# Antibody Fv variants against MqsR

The starting design was an antibody Fv modelled against the motility quorum-sensing regulator MqsR from Pseudomonadota. Its heavy chain (HC) made most of the contact, with the light chain (LC) at the edge. Numbering is sequential along each chain.

Target: MEKRSAHYDLDDIKDVVARLGIRAFTRSSIDGGAEMGLASREMIAVVLGVERGMFYKSMTTYQDHKVWQDVYHVPTRAGPAYVKFTLRSSGSVVISFKRL

Starting design: VH: QVQLVQSGAEVKKPGASVKVSCKASGYSLTNDKVHWVRQAPGQGLEWMGRINFRLYVIKYAPRLQDRVTMTRDTSTSTVYMELSSLRSEDTAVYYCARTSAYPSQDAKEKFYWGQGTTVTVSS VL: DVVMTQSPLSLPVTLGQPASISCKSSQSLLDSNGDNDLNWFQQRPGQSPRRLIYKASNRASGVPDRFSGSGSGTDFTLKISRVEAEDVGVYYCMQDVQFPYTFGQGTRLEIK

Co-folded model of the target and the binder:
Amino acid sequence: MEKRSAHYDLDDIKDVVARLGIRAFTRSSIDGGAEMGLASREMIAVVLGVERGMFYKSMTTYQDHKVWQDVYHVPTRAGPAYVKFTLRSSGSVVISFKRL
Amino acid sequence: QVQLVQSGAEVKKPGASVKVSCKASGYSLTNDKVHWVRQAPGQGLEWMGRINFRLYVIKYAPRLQDRVTMTRDTSTSTVYMELSSLRSEDTAVYYCARTSAYPSQDAKEKFYWGQGTTVTVSS
Amino acid sequence: DVVMTQSPLSLPVTLGQPASISCKSSQSLLDSNGDNDLNWFQQRPGQSPRRLIYKASNRASGVPDRFSGSGSGTDFTLKISRVEAEDVGVYYCMQDVQFPYTFGQGTRLEIK
Repeated sequence: MEKRSAHYDLDDIKDVVARLGIRAFTRSSIDGGAEMGLASREMIAVVLGVERGMFYKSMTTYQDHKVWQDVYHVPTRAGPAYVKFTLRSSGSVVISFKRL
Repeated sequence: QVQLVQSGAEVKKPGASVKVSCKASGYSLTNDKVHWVRQAPGQGLEWMGRINFRLYVIKYAPRLQDRVTMTRDTSTSTVYMELSSLRSEDTAVYYCARTSAYPSQDAKEKFYWGQGTTVTVSS
Repeated sequence: DVVMTQSPLSLPVTLGQPASISCKSSQSLLDSNGDNDLNWFQQRPGQSPRRLIYKASNRASGVPDRFSGSGSGTDFTLKISRVEAEDVGVYYCMQDVQFPYTFGQGTRLEIK
């Protein structure tokens, strides 16, 4: 399922990232940012700079229609990034960070 | 209609602390933000802060941030507000109120208030 | 902090007549989406508040259509087209554009 409005409060997501730093990122999102040439500090800064106008869509997973994921298209020094937020049981909130 | 049930009235001395609970009857706060708002006798409303239940993200009013602590208990779907170093000026009715944690999914979202908890601080 | 100023603070109204309450903010309440983050609450005697209006002009569910909100930026108005006995109470505006959220002083509506 898809919708054109964010499912999660962006400011609260950013506060989780500020609190947890790189621990707010899944391994795959860290690897995706690294493939763009961004250090962990830079990935954190990119997420903390996300604005509501960068929102693209929200969608559910194929495996669970009740779990929403918010997608943002975010400029970085290494080009635009595909950034996806959800809440994992681990406490991670950034589940994708990769070249758009 | 969802109702929030707050703990009972409290009488405290200056310098003490008070902890007020807030729980939704027959409903989970998991997808909610819970605000705390107080009202001194004969006066208006003062926002104290709010907690995003699911993300455990808390915003405090700067005027109170050194004395207020908000917590949650996920197993009972309950939020707490603790105010320390009480002064006579803290005598008020303390309300919890819920809103949706999801800012864009429901433009008609409701803002439900608890019944209020009277806290009296007197020497 | 955003200062919210209501007028009048006391509003005696004849039953069946219109009422109008002004709320002015010390800075714009426009958010990044272009919405005015201004709410109106009603508190009847001895009761908890309830929301009447959100985002300046939208009636909350279950609020009678005699209540309407208008305004943008820094100037906002709550109108009651025909005051009824149940409308007695205190009305508050509140901004939720930035922390800390702040209320106006309240307007006490009474029947003459």

HC K33, R50 and K59 formed salt bridges with target D9, D12 and D15, respectively, and HC N52 hydrogen-bonded to D12. In CDR-H2, HC R54, L55 and V57 covered a patch formed by target D12, I13, D15 and L87, while HC Y102 in CDR-H3 rested against target H7. All structures and binding outcomes here were computed, not measured.

## Round 1: HC K33N and Y102F

HC K33 had paired with target D9, and HC Y102 had lain against target H7. Together, K33N and Y102F neither helped nor hurt predicted binding. The asparagine lost the salt bridge, while the phenylalanine reached target Y8 as well as H7, so loss and gain may have cancelled. The starting design remained the parent sequence.

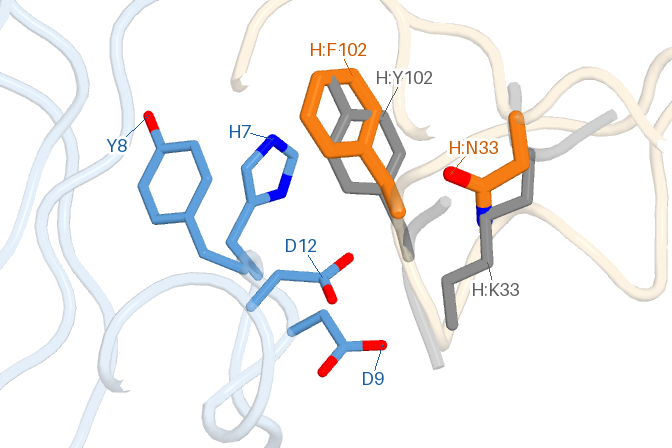
HC Y102F and K33N near target H7, Y8, D9 and D12, with old side chains gray, new ones orange and target residues blue. Dashes in these pictures mark polar contacts in a single prediction; only those that persist from model to model count as bonds in the text.

## Round 2: HC K33S and LC S32E

These mutations replaced the lysine bridging to target D9 and a serine grazing target R52. Predicted binding came out far weaker than for the parent sequence. HC S33 found no steady partner, and LC E32 lay against R52. Since round 1 had tolerated losing the same bridge, the contacts did not fully explain the drop.

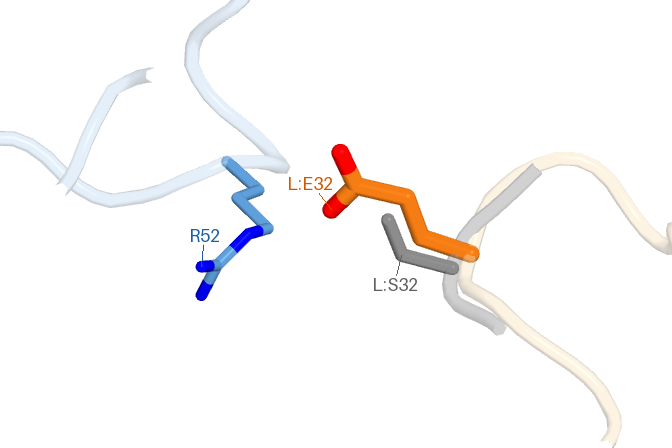
LC S32E beside target R52.

## Round 3: HC R50S and Y102R

HC R50 had bridged to target D12, and HC Y102 had touched target H7. With R50S and Y102R included, the binder was predicted to underperform the parent sequence. The new arginine still met H7, but the serine made no lasting contact. HC K33 picked up a bridge to D12, apparently without making up for the changes.

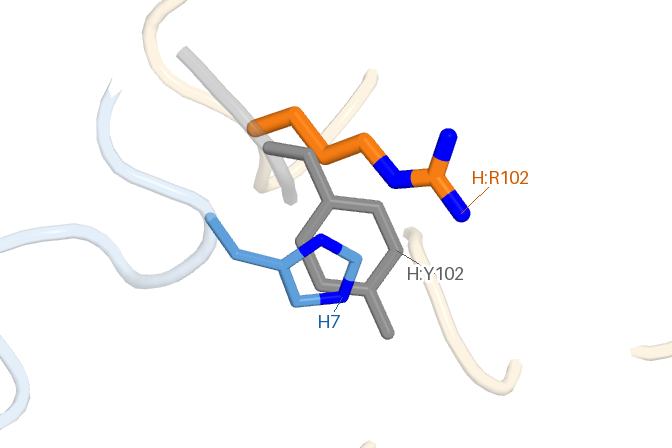
HC Y102R beside target H7.

## Round 4: HC N52R and Y102K

Basic side chains replaced the asparagine bonded to target D12 and the tyrosine against target H7. The call for this pair was that predicted binding was sharply down. No reliable pose emerged. Arginine may have been too large for the asparagine's place, though the lysine could also have contributed.

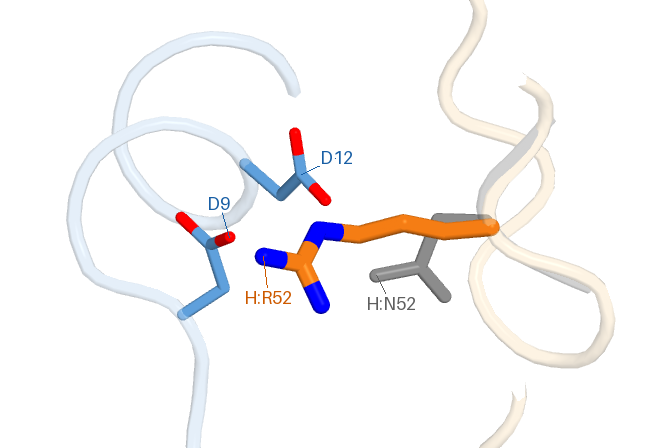
HC N52R, overlaid on the parent's pose, near target D9 and D12.

## Round 5: HC K33R and N52H

HC K33 had engaged target D9, and HC N52 target D12. Under K33R and N52H, modelled affinity fell steeply, and the binder could not be placed with confidence. Both larger replacements for N52 had now accompanied large losses, suggesting a tight site, although neither was tested alone.

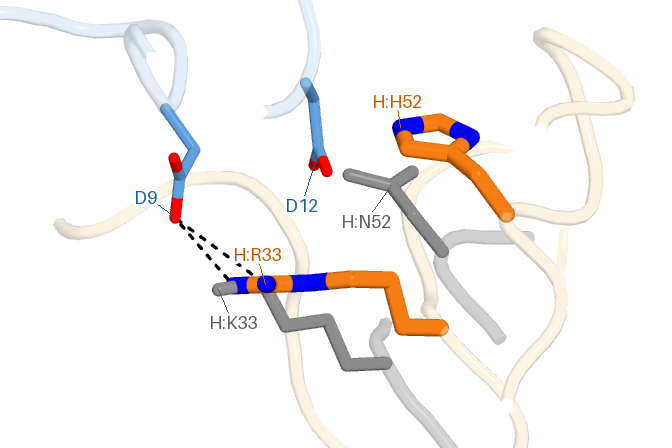
HC K33R and N52H near target D9 and D12.

## Round 6: HC Y102H and LC N33Y

HC Y102 had rested on target H7, while LC N33 had only brushed target R52. Evaluated together, Y102H and N33Y helped predicted binding, and this variant became the parent sequence. The histidine lightly touched target K3, S5, A6 and H7, and the new tyrosine packed against R52. An aromatic ring suits arginine's flat, charged end, but either mutation could have supplied the gain.

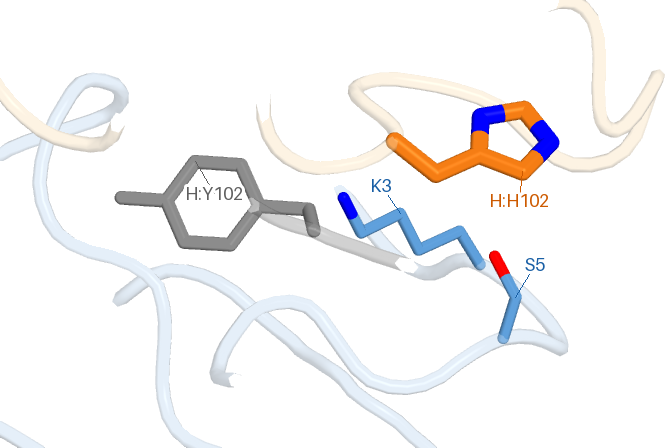
HC Y102H near target K3 and S5.

## Round 7: HC S104D and LC Y33N

HC S104 had grazed target S5, and LC Y33 had lain against target R52. With S104D and the Y33N reversion, predicted binding came out about equal to the parent sequence, which was kept. The aspartate only just reached target K3, and contact with R52 loosened. Either both changes mattered little or they offset each other.

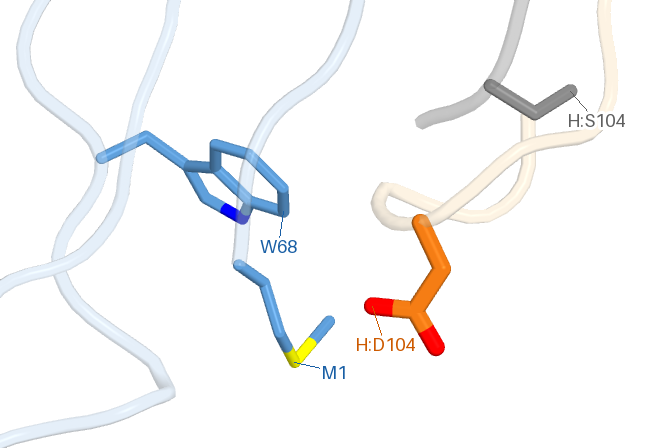
HC S104D with target M1 and W68.

## Round 8: HC N31D and P103I

HC N31 had hydrogen-bonded to target H7, whereas HC P103 had no stable contact. Carrying N31D and P103I, the binder was expected to track the parent sequence closely, and neither was retained. The aspartate preserved the bond and packed against H7, while the isoleucine skimmed target K3 and W68, probably burying too little surface to matter.

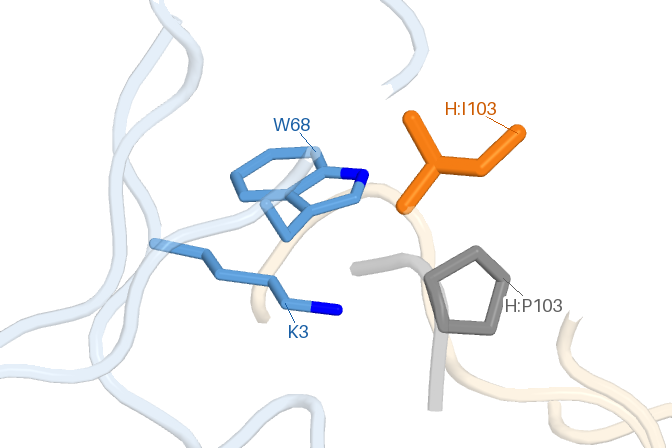
HC P103I near target K3 and W68.

## Round 9: HC L55D and LC Y33R

HC L55 had nestled among target D12, I13 and L87, and LC Y33 had met target R52. For L55D with Y33R, the prediction put binding far down. No dependable pose was found, but the chemistry suggested two causes: an acid in a largely hydrophobic patch beside D12, and an arginine facing another arginine.

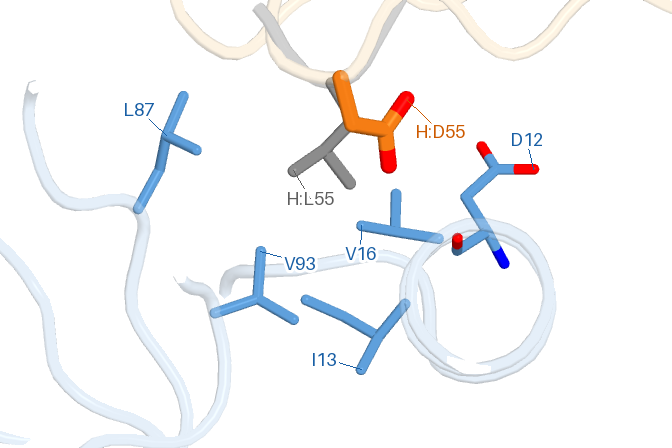
HC L55D, overlaid on the parent's pose, among target D12, I13, V16, L87 and V93.

## Round 10: HC H102F and Q105D

HC H102 had loosely touched the target's N-terminal segment, and HC Q105 had brushed target R4 and S5. Under H102F and Q105D, predicted affinity went down. The phenylalanine packed against target H7 and Y8, the aspartate scarcely met H7, and HC L55 traded target I13 for V16 and R19. These contacts offered no clear reason for the loss.

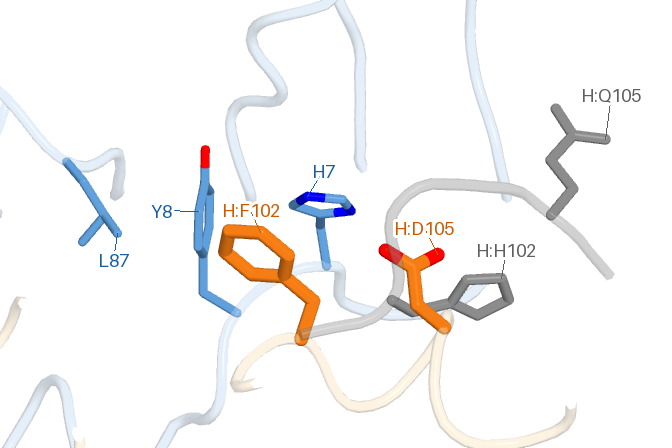
HC H102F and Q105D with target H7, Y8 and L87.

## Round 11: HC H102F and S104D

The loosely held HC H102 was replaced again, now alongside HC S104, which had grazed target S5. H102F with S104D helped predicted binding, and both entered the parent sequence. The ring again met target H7 and Y8, and the aspartate formed a salt bridge with target K3 and a hydrogen bond to H7. Comparison with round 10 suggested that the acid's position mattered. Since it had hardly engaged in round 7, it may have needed the phenylalanine to seat the loop.

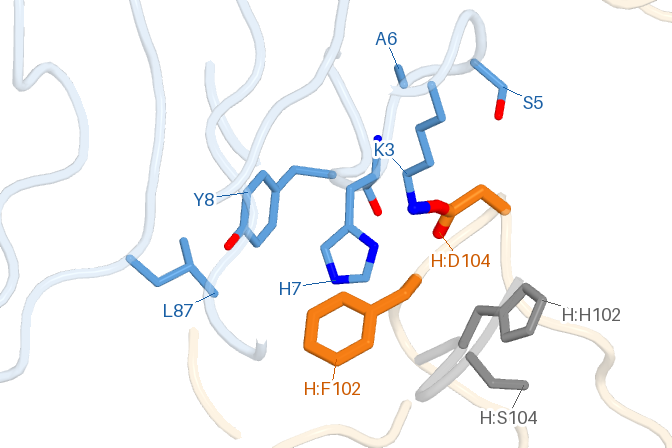
HC S104D and H102F near target K3, A6, H7 and Y8.

## Round 12: HC Y56F and P103S

HC Y56 had lightly touched target R19, and HC P103 by now lay against target H7, Y8 and D9. With Y56F and P103S, computed binding came out stronger, and both were carried forward. HC F56 hydrogen-bonded through its backbone to R19, and HC S103 made a backbone-to-backbone bond with H7. The gain may therefore have come from better loop placement, although neither mutation was isolated.

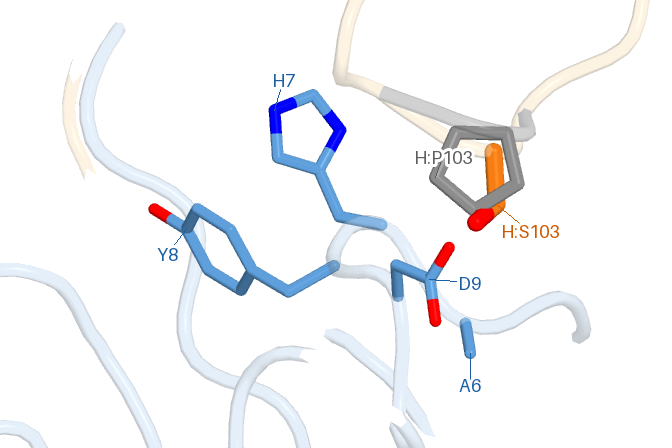
HC P103S beside target A6, H7, Y8 and D9.

## Round 13: HC R54P and S103K

HC R54 had packed against target L87 and bonded to its backbone, while HC S103 had paired with the backbone of target H7. With R54P and S103K included, the binder was predicted to trail the parent sequence. The lysine kept the backbone bond and reached target D9, but the proline nearly lost L87, making it the likelier cause.

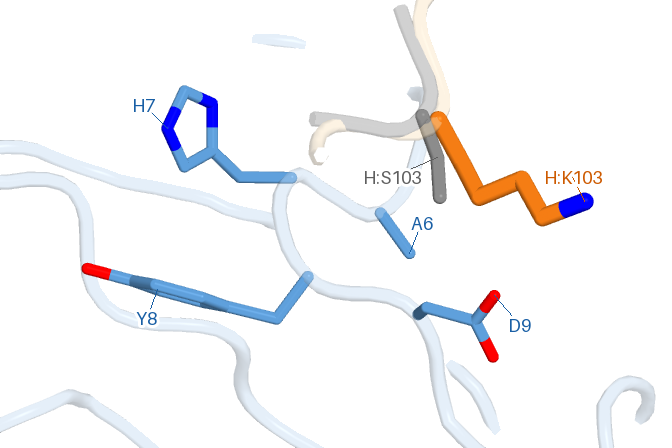
HC S103K beside target A6, H7, Y8 and D9.

## Round 14: HC R54T and S103D

The same two residues, bonded to target L87 and H7, became threonine and aspartate. Here the computed call was that binding was down by a wide margin. The pose shifted and both bonds vanished, leaving HC T54 grazing L87 and HC D103 grazing target R52. HC R50 also lost target D9, and HC L55 lost target V16 and R19. Repulsion between the new aspartate and D9 may have compounded the loss of the arginine.

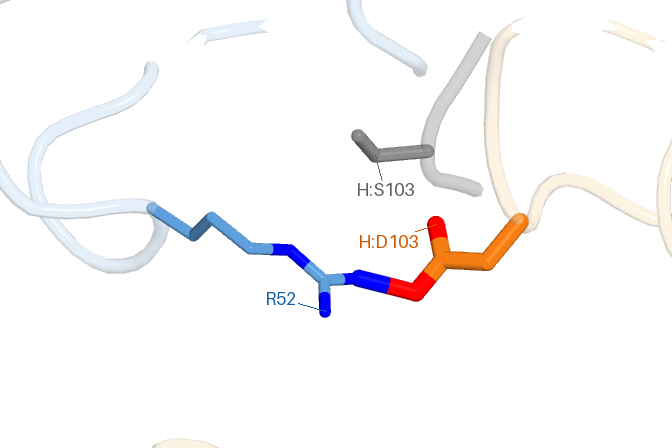
HC S103D with target R52.

## Round 15: HC K33N and D104S

HC K33 had bridged to target D9, and HC D104 had held target K3 and H7. Under K33N and D104S, expected affinity dropped. The asparagine only brushed target D12, and the serine had no steady partner. Because K33N had been tolerated in round 1, the missing aspartate seemed the likelier cause, though Y102F might have masked a cost there.

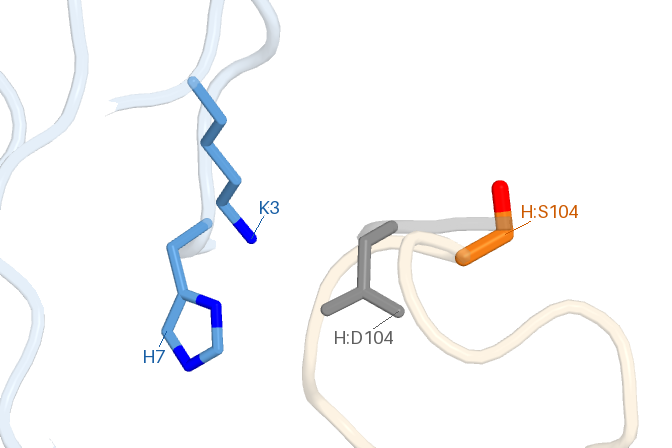
HC D104S near target K3 and H7.

## Round 16: HC F102H and S103M

HC F102 had covered target H7 and Y8, next to the backbone bond from HC S103 to H7. Together, F102H and S103M hurt predicted binding. The methionine kept that bond and added packing. The histidine bonded to H7 but left Y8, and HC D104 lost its own bond to H7. Histidine had been part of a gain in round 6, so any cost here may have reflected competition with the aspartate added since.

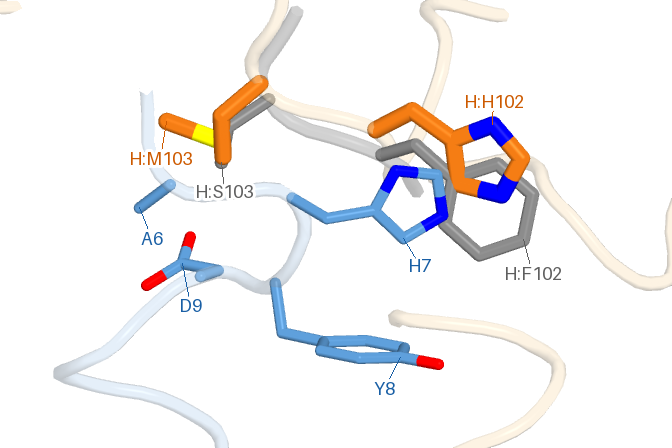
HC S103M and F102H beside target A6, H7, Y8 and D9.

## Round 17: HC F56R and LC Y33W

The backbone of HC F56 had bonded to target R19, and LC Y33 now only skimmed target A6. With F56R and Y33W, modelled binding came out far weaker than for the parent sequence. The new arginine sat close to R19, the tryptophan lay against target F55, and HC R54 lost its bond to target L87. Charge repulsion was a plausible cause, though the bulkier ring may have contributed.

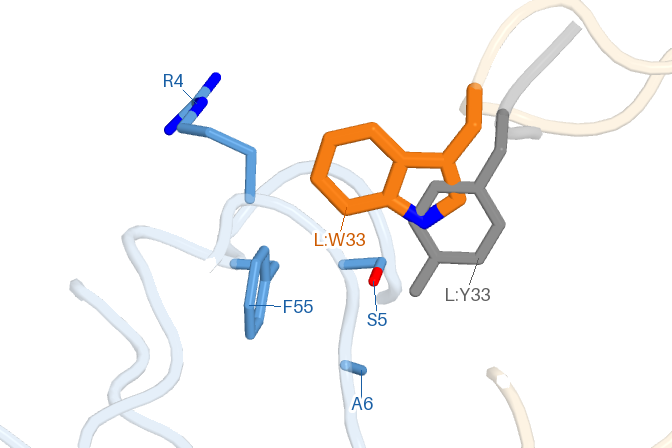
LC Y33W near target R4, S5, A6 and F55.

## The final design

The best design came from round 12 and was predicted to bind far better than the start, with a confidently modelled interface. It carried HC Y56F, Y102F, P103S and S104D, plus LC N33Y.

Final design: VH: QVQLVQSGAEVKKPGASVKVSCKASGYSLTNDKVHWVRQAPGQGLEWMGRINFRLFVIKYAPRLQDRVTMTRDTSTSTVYMELSSLRSEDTAVYYCARTSAFSDQDAKEKFYWGQGTTVTVSS VL: DVVMTQSPLSLPVTLGQPASISCKSSQSLLDSYGDNDLNWFQQRPGQSPRRLIYKASNRASGVPDRFSGSGSGTDFTLKISRVEAEDVGVYYCMQDVQFPYTFGQGTRLEIK

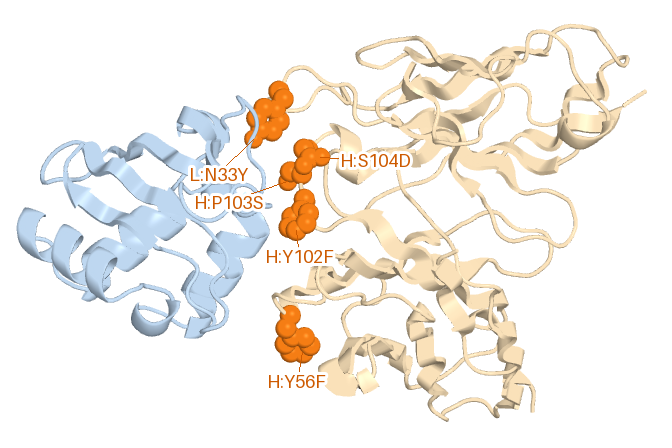
The final complex, with the target pale blue, the binder pale orange and side chains that differ from the start as orange spheres.

## What MqsR wants from a binder

The predictions favored basic side chains at HC 33, 50 and 59 facing target D9, D12 and D15, with a compact asparagine at HC 52 bonded to D12. Beside them, HC R54 held target L87, and hydrophobic HC L55 and V57 covered the helix from target D12 to V16. HC 56 was best as phenylalanine, its backbone bonded to target R19.

Along the target's N-terminal loop, they favored phenylalanine at HC 102 against H7 and Y8, serine at HC 103 pairing with the H7 backbone, and aspartate at HC 104 reaching K3 and H7. The LC stayed peripheral, with its S32 against target R52.

Because mutations came in pairs, individual cautions remained inferences. The predictions argued against enlarging HC N52, giving up the arginines at HC 50 or 54, placing an acid at HC 55 or 103, and putting positive charge at HC 56 beside target R19.